# Editing a nanobody against the TP901-1 family phage major tail protein

Target, phage major tail protein (TP901-1 family): MPQNGYSIGRDVSLAVTTSNGPLTINKITGFNTKQETSKQKVKRLDGVTDTLRFFDGWSGSFEVERADSLVEDYFVQLEANYFAGISEIPATILETISNPDGSTSQYRYEHVIMSLDDAGDWKGDASVKIKVSFEASRKKTVV

Starting nanobody, numbered sequentially: DVQLQASGGGSVQAGGSLRLSCVASQNISRFNFMGWYRQVPGSQRERVALIARYSADYAGSVEGRFTISRDNAKNSIYLQMNNLKPEDSAVYYCRARNSNIYWGQGTQVTVSS

Computed backbone of the complex, before any changes:
Amino acid sequence: MPQNGYSIGRDVSLAVTTSNGPLTINKITGFNTKQETSKQKVKRLDGVTDTLRFFDGWSGSFEVERADSLVEDYFVQLEANYFAGISEIPATILETISNPDGSTSQYRYEHVIMSLDDAGDWKGDASVKIKVSFEASRKKTVV
Amino acid sequence: DVQLQASGGGSVQAGGSLRLSCVASQNISRFNFMGWYRQVPGSQRERVALIARYSADYAGSVEGRFTISRDNAKNSIYLQMNNLKPEDSAVYYCRARNSNIYWGQGTQVTVSS
Repeated sequence: MPQNGYSIGRDVSLAVTTSNGPLTINKITGFNTKQETSKQKVKRLDGVTDTLRFFDGWSGSFEVERADSLVEDYFVQLEANYFAGISEIPATILETISNPDGSTSQYRYEHVIMSLDDAGDWKGDASVKIKVSFEASRKKTVV
Repeated sequence: DVQLQASGGGSVQAGGSLRLSCVASQNISRFNFMGWYRQVPGSQRERVALIARYSADYAGSVEGRFTISRDNAKNSIYLQMNNLKPEDSAVYYCRARNSNIYWGQGTQVTVSS
């Protein structure tokens, strides 16, 4: 729940849908995204220099505590499909944010391609964390 | 310090083929993603093809005609472009990403009708 009029990390949740179905994203320990832009300077006919901004998509990563094998199974299947010559269907990420004023914001990352950065370190009694990087073509507001 | 060198652009008649190459100054196995983007001056840059370790994705306008590939031994990615159309004319840029994003120099592709 939001506190003191500011957003905090536990106010965000992710739903990740793949060609193998949804992934289990129960406890996010990290989430970051970046809108990618580039700039181009152009000189107008009146001699004034303008800067044009271009959007290159969205990049990011998320970390979750491992609760089952679904993430690993998905990436194992990606490898199997790659060697079998089977094309992949891009994933979708639904981001849900609980705002300080009690409202909810939802965004969808579209045409998502993922990479498994860290399948986890298995140490004693500590929880295992999984880190996934992603690239998305667009981010849209959900009605 | 990562440098990406794109090459293989040129002029071709419609229906022809070109193969773009992008050579990295570092081992490409360190990047989670690599890909090709293109831009016509004054227009938005467009993602053309993206490759992760075992997956690839394409813009709908090039699907079935373009193939992205990776050769880790040569620290390179490639874009095989077949059945080229005049609307494929653009400057093509190579991109690599891990925690940081790196862009190569563009290579011009010109397809005449």

All structures and outcomes here are computed predictions, and none has been checked by experiment.

## Phe33Tyr and Tyr54Leu

In the binder's CDR1, Phe33 lay across target strand residues Ile113–Ser115 and Ser133–Glu135. Tyr54, in CDR2, rested against the target's helical Leu78, Glu79, Tyr82 and Phe83, hydrogen-bonding to Glu79. With Phe33Tyr and Tyr54Leu in place, predicted binding was far worse than for the starting design, the initial baseline. The mutant could not be placed reliably, and either edit could have been responsible.

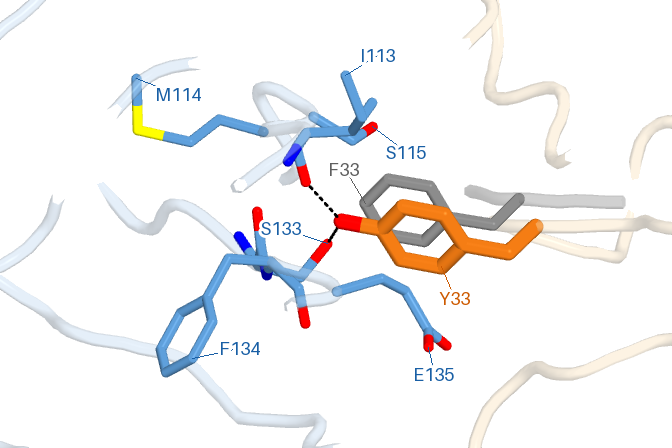
Phe33Tyr near target Ile113–Ser115 and Ser133–Glu135, with the old side chain gray, the new one orange and target residues blue. Only one of the repeated predictions is pictured each time, with dashes for its possible hydrogen bonds; the text counts only contacts that most of the models share.

## Phe33Gly

This edit removed the same ring from the target's strands. Carrying Phe33Gly, the binder was predicted to be severely impaired relative to the baseline. No dependable pose emerged, probably because glycine left that broad surface uncovered.

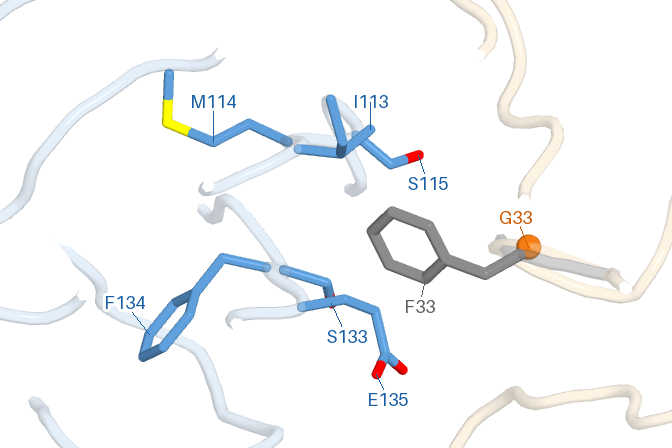
Phe33Gly, laid onto the baseline pose, near target Ile113–Ser115 and Ser133–Glu135.

## Ile101Ser

Ile101, in CDR3, leaned against target Glu36. The Ile101Ser mutant's predicted engagement remained about steady, and the baseline stayed. Serine only grazed Glu36, while binder Asn32 gained contact with target Ser133. The isoleucine's bulk seemed dispensable.

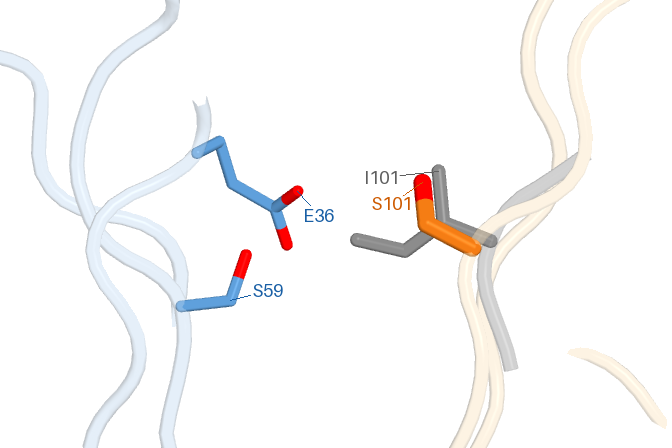
Ile101Ser near target Glu36 and Ser59.

## Ser55Lys

Ser55, in CDR2, sat against target loop residue Glu88. With Ser55Lys in place, the binder was expected to bind worse, and its position became uncertain. Although lysine complements glutamate in charge, its long side chain may not have fitted.

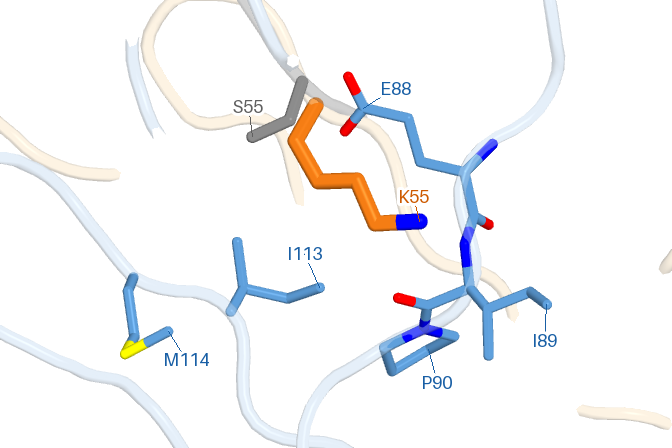
Ser55Lys near target Glu88, Pro90 and Ile113.

## Arg97Ile

Arg97, in CDR3, touched target Ser59, hydrogen-bonded to the backbones of Gly60 and Phe134, and formed a salt bridge with Glu135. Carrying Arg97Ile, the binder was greatly impaired in predicted binding and had no trustworthy pose. Isoleucine's side chain offers neither charge nor hydrogen-bond donors, which probably explains the loss.

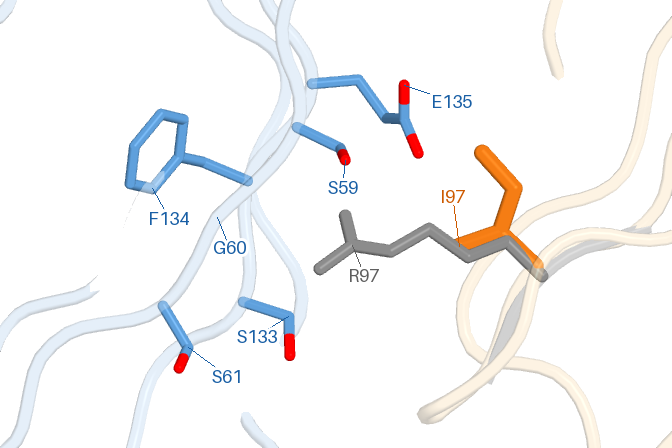
Arg97Ile, laid onto the baseline pose, near target Ser59, Gly60, Phe134 and Glu135.

## Tyr58Ile and Ser99Gly

Tyr58, in CDR2, only brushed target His111, and Ser99, in CDR3, made no lasting contact. With Tyr58Ile and Ser99Gly, modelled engagement stayed about the same, so neither was kept. Neither new residue held a contact, suggesting that both positions were peripheral in this pose.

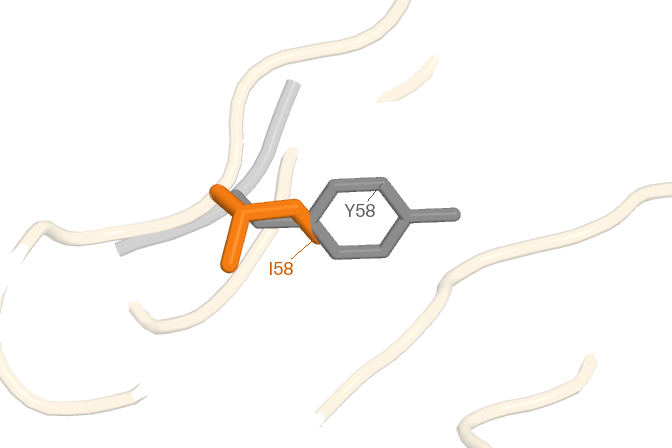
Tyr58Ile, with no target residue close enough to draw.

## Arg97Leu

Here leucine replaced the arginine that linked target Gly60, Phe134 and Glu135. With Arg97Leu in place, predicted binding was far worse, again without a settled pose. A second hydrocarbon shape fared like the first, pointing to the lost polar interactions.

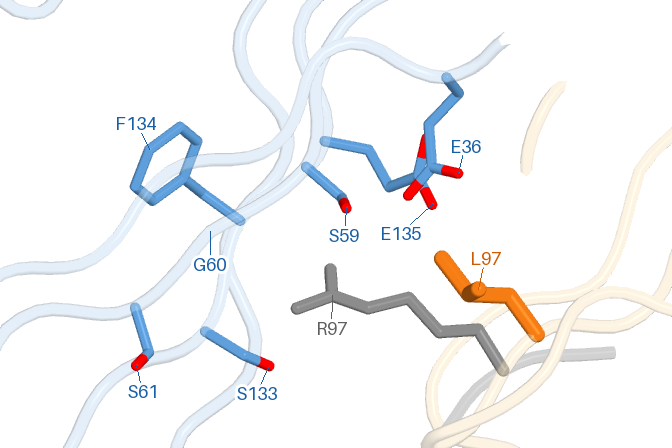
Arg97Leu near target Ser59, Gly60, Phe134 and Glu135.

## Asp57Ala and Tyr58Ile

Asp57, in CDR2, lay against target Pro90 and Ile113 and hydrogen-bonded to His111, which Tyr58 brushed. Carrying Asp57Ala and Tyr58Ile, the binder improved in predicted binding and became the baseline.

Ala57 kept the Ile113 contact, and Ile58's backbone hydrogen-bonded to target Ser87. Binder Ala56 gained contact with target Tyr82 and a backbone-to-backbone hydrogen bond with Glu88, although binder Tyr54 lost its hydrogen bond to Glu79. Removing a carboxylate from nonpolar surroundings may have let CDR2 settle against the target loop. Tyr58Ile had made little difference alongside Ser99Gly, but Asp57Ala was never tried alone, so the credit belongs to the pair.

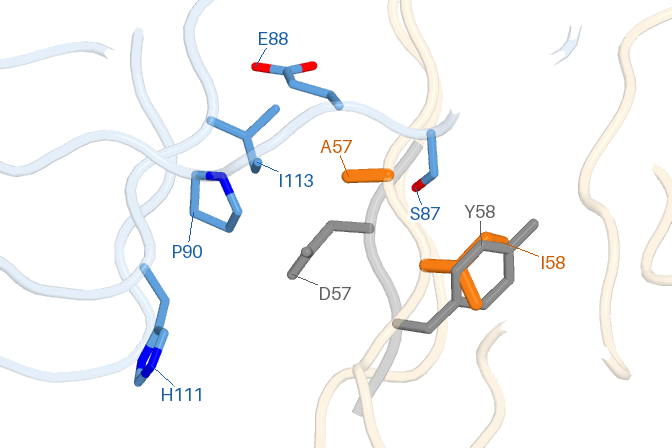
Asp57Ala and Tyr58Ile near target Ser87, Glu88, Pro90, His111 and Ile113.

## Arg95Asp

Arg95, in CDR3, now formed salt bridges with target Glu36 and Glu135. The Arg95Asp mutant's predicted engagement fell sharply, and no reliable pose remained. Reversing the charge beside two glutamates presumably turned attraction into repulsion.

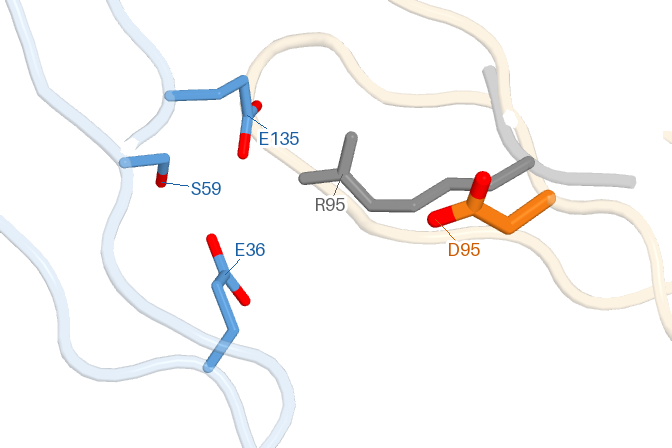
Arg95Asp near target Glu36, Ser59 and Glu135.

## Ile58Pro and Arg97His

Ile58's backbone bonded to target Ser87, while Arg97 retained its links to Gly60, Phe134 and Glu135. With Ile58Pro and Arg97His in place, the binder was expected to bind far worse and could not be placed with confidence. Proline constrains the backbone and lacks an amide hydrogen, while histidine is shorter than arginine and usually neutral. Either could have contributed.

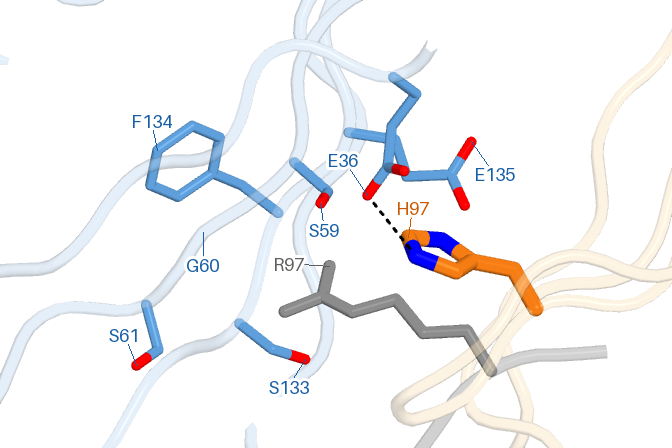
Arg97His near target Ser59, Gly60, Phe134 and Glu135.

## Leu50Lys and Arg97Tyr

Leu50, in CDR2, rested on target Ile113 and Glu135, Arg97's salt-bridge partner. Carrying Leu50Lys and Arg97Tyr, the binder was predicted to be heavily impaired, with no clear pose. Losing the arginine might have sufficed, so this mutant said little about the lysine.

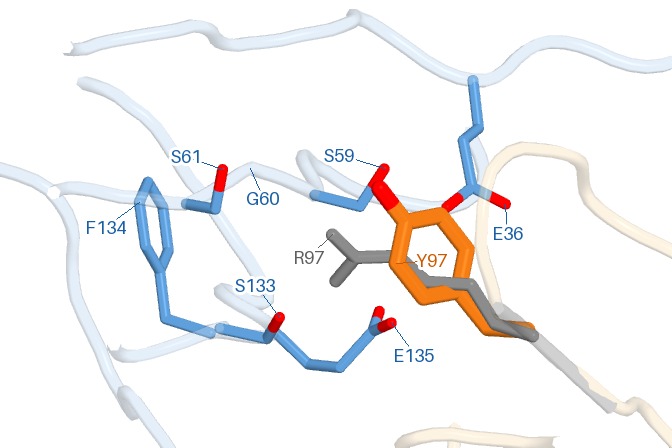
Arg97Tyr, laid onto the baseline pose, near target Ser59, Gly60, Phe134 and Glu135.

## Tyr54Arg

Tyr54 still touched Glu79, Tyr82 and Phe83 on the target helix, without hydrogen-bonding. The Tyr54Arg mutant's predicted engagement strengthened, making it the baseline. Arginine lay along Glu79 and formed a salt bridge with it, while binder Ser55 gained contact with target Leu78. The charge pair apparently outweighed the lost aromatic contacts.

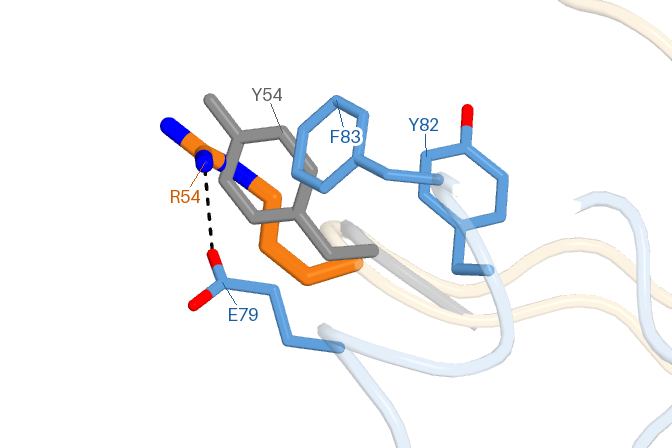
Tyr54Arg near target Glu79, Tyr82 and Phe83.

## Ser55Trp

Ser55 now touched target Leu78 and hydrogen-bonded to Glu88. With Ser55Trp in place, modelled binding was far worse and the pose was uncertain. Like lysine, tryptophan was probably too large for this spot between the target's helix and loop.

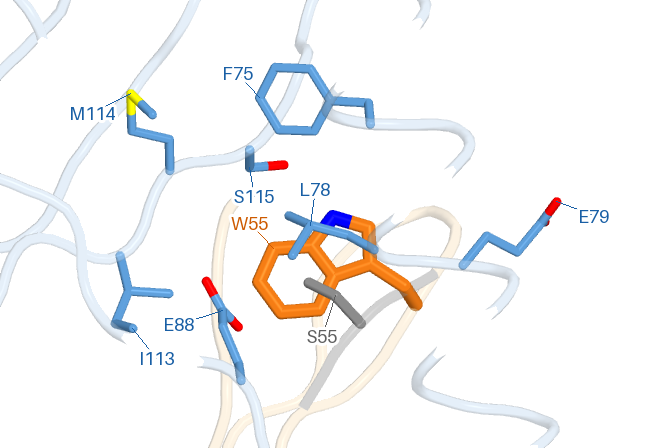
Ser55Trp near target Leu78, Glu79, Glu88 and Ile113.

## Leu50Lys and Ile101Tyr

Leu50 contacted target Ile113 and Glu135, and Ile101 contacted Glu36. Carrying Leu50Lys and Ile101Tyr, the binder was severely impaired in predicted binding and found no dependable position. Burying a charge against Ile113 could be costly, but the bulkier tyrosine could also have interfered.

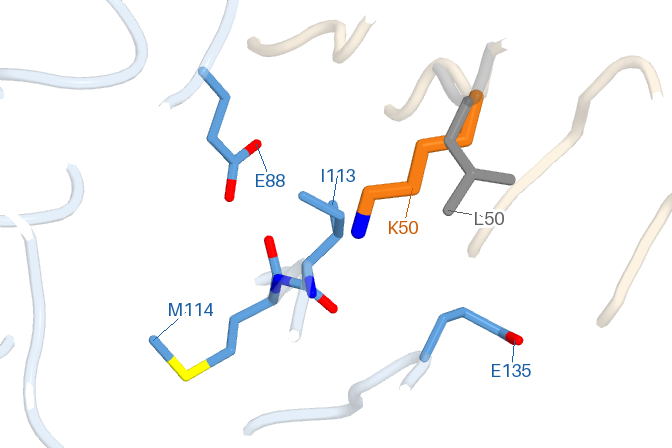
Leu50Lys, laid onto the baseline pose, near target Glu88, Ile113, Met114 and Glu135.

## Phe33Trp and Arg54Tyr

Phe33 still covered the two target strands, and Arg54 paired with target Glu79. With Phe33Trp and Arg54Tyr, predicted engagement dropped steeply, leaving no credible pose. Restoring tyrosine gave up the salt bridge, but that residue had supported a pose before, so I suspect the larger ring at 33 also fitted poorly.

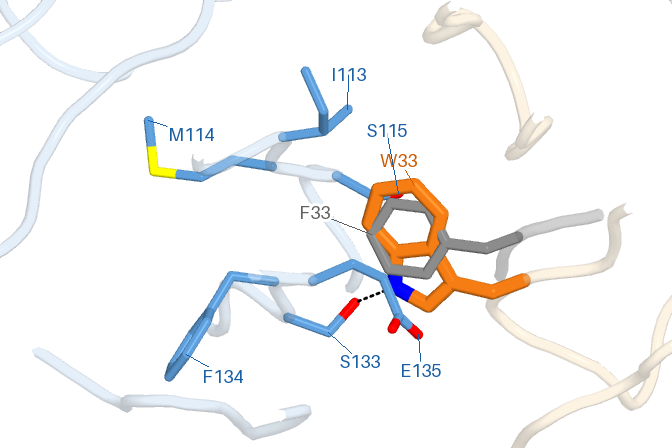
Phe33Trp near target Ile113–Ser115 and Ser133–Glu135.

## Ser29Asp

Ser29, in CDR1, had no persistent target contact. With Ser29Asp in place, the binder was predicted to bind better and became the baseline. Aspartate made no lasting contact either, and binder Ser55 lost its hydrogen bond to target Glu88. The contacts did not explain the gain.

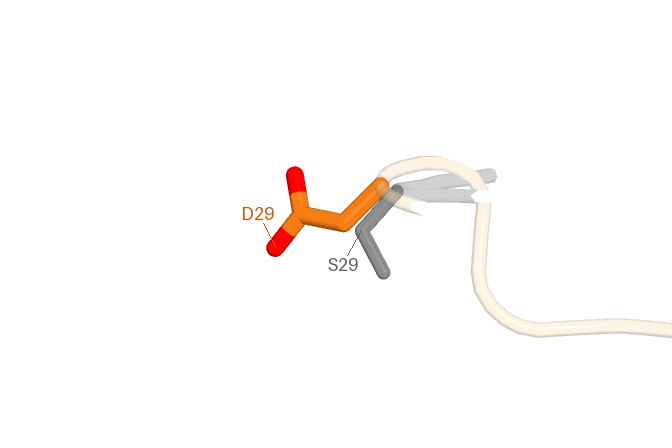
Ser29Asp, with no target residue close enough to draw.

## The final design

The best design carried Ser29Asp, Tyr54Arg, Asp57Ala and Tyr58Ile. Its predicted binding was far better than the starting design's, with moderate confidence in the modelled interface.

Final sequence: DVQLQASGGGSVQAGGSLRLSCVASQNIDRFNFMGWYRQVPGSQRERVALIARRSAAIAGSVEGRFTISRDNAKNSIYLQMNNLKPEDSAVYYCRARNSNIYWGQGTQVTVSS

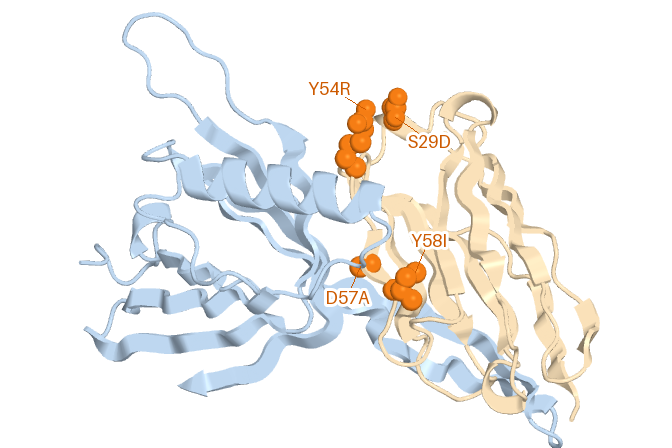
The final complex, with the target pale blue, the binder pale orange and side chains that differ from the start as orange spheres.

## What this target wants from a binder

The predictions favor positive charge facing the target's glutamates: binder Arg54 at Glu79, Arg95 at Glu36 and Glu135, and Arg97 at Glu135, where it also reaches the target backbone. Framework Arg45 paired similarly with target Asp56, though it was never varied.

Around target Ile113, they favor nonpolar binder residues: Phe33, Leu50 and Ala57. In CDR2, a small side chain at 55 and backbone hydrogen bonds from 56 and 58 appear to suit the target's Ser87–Glu88 loop. Binder position 101 tolerated serine, and Asp29 was favored for unclear reasons.

The predictions argue against replacing Arg97, reversing the charge at 95, enlarging Ser55 or removing the ring at 33. Tyrosine or tryptophan at 33 and lysine at 50 also look risky, although each was tried only alongside another edit.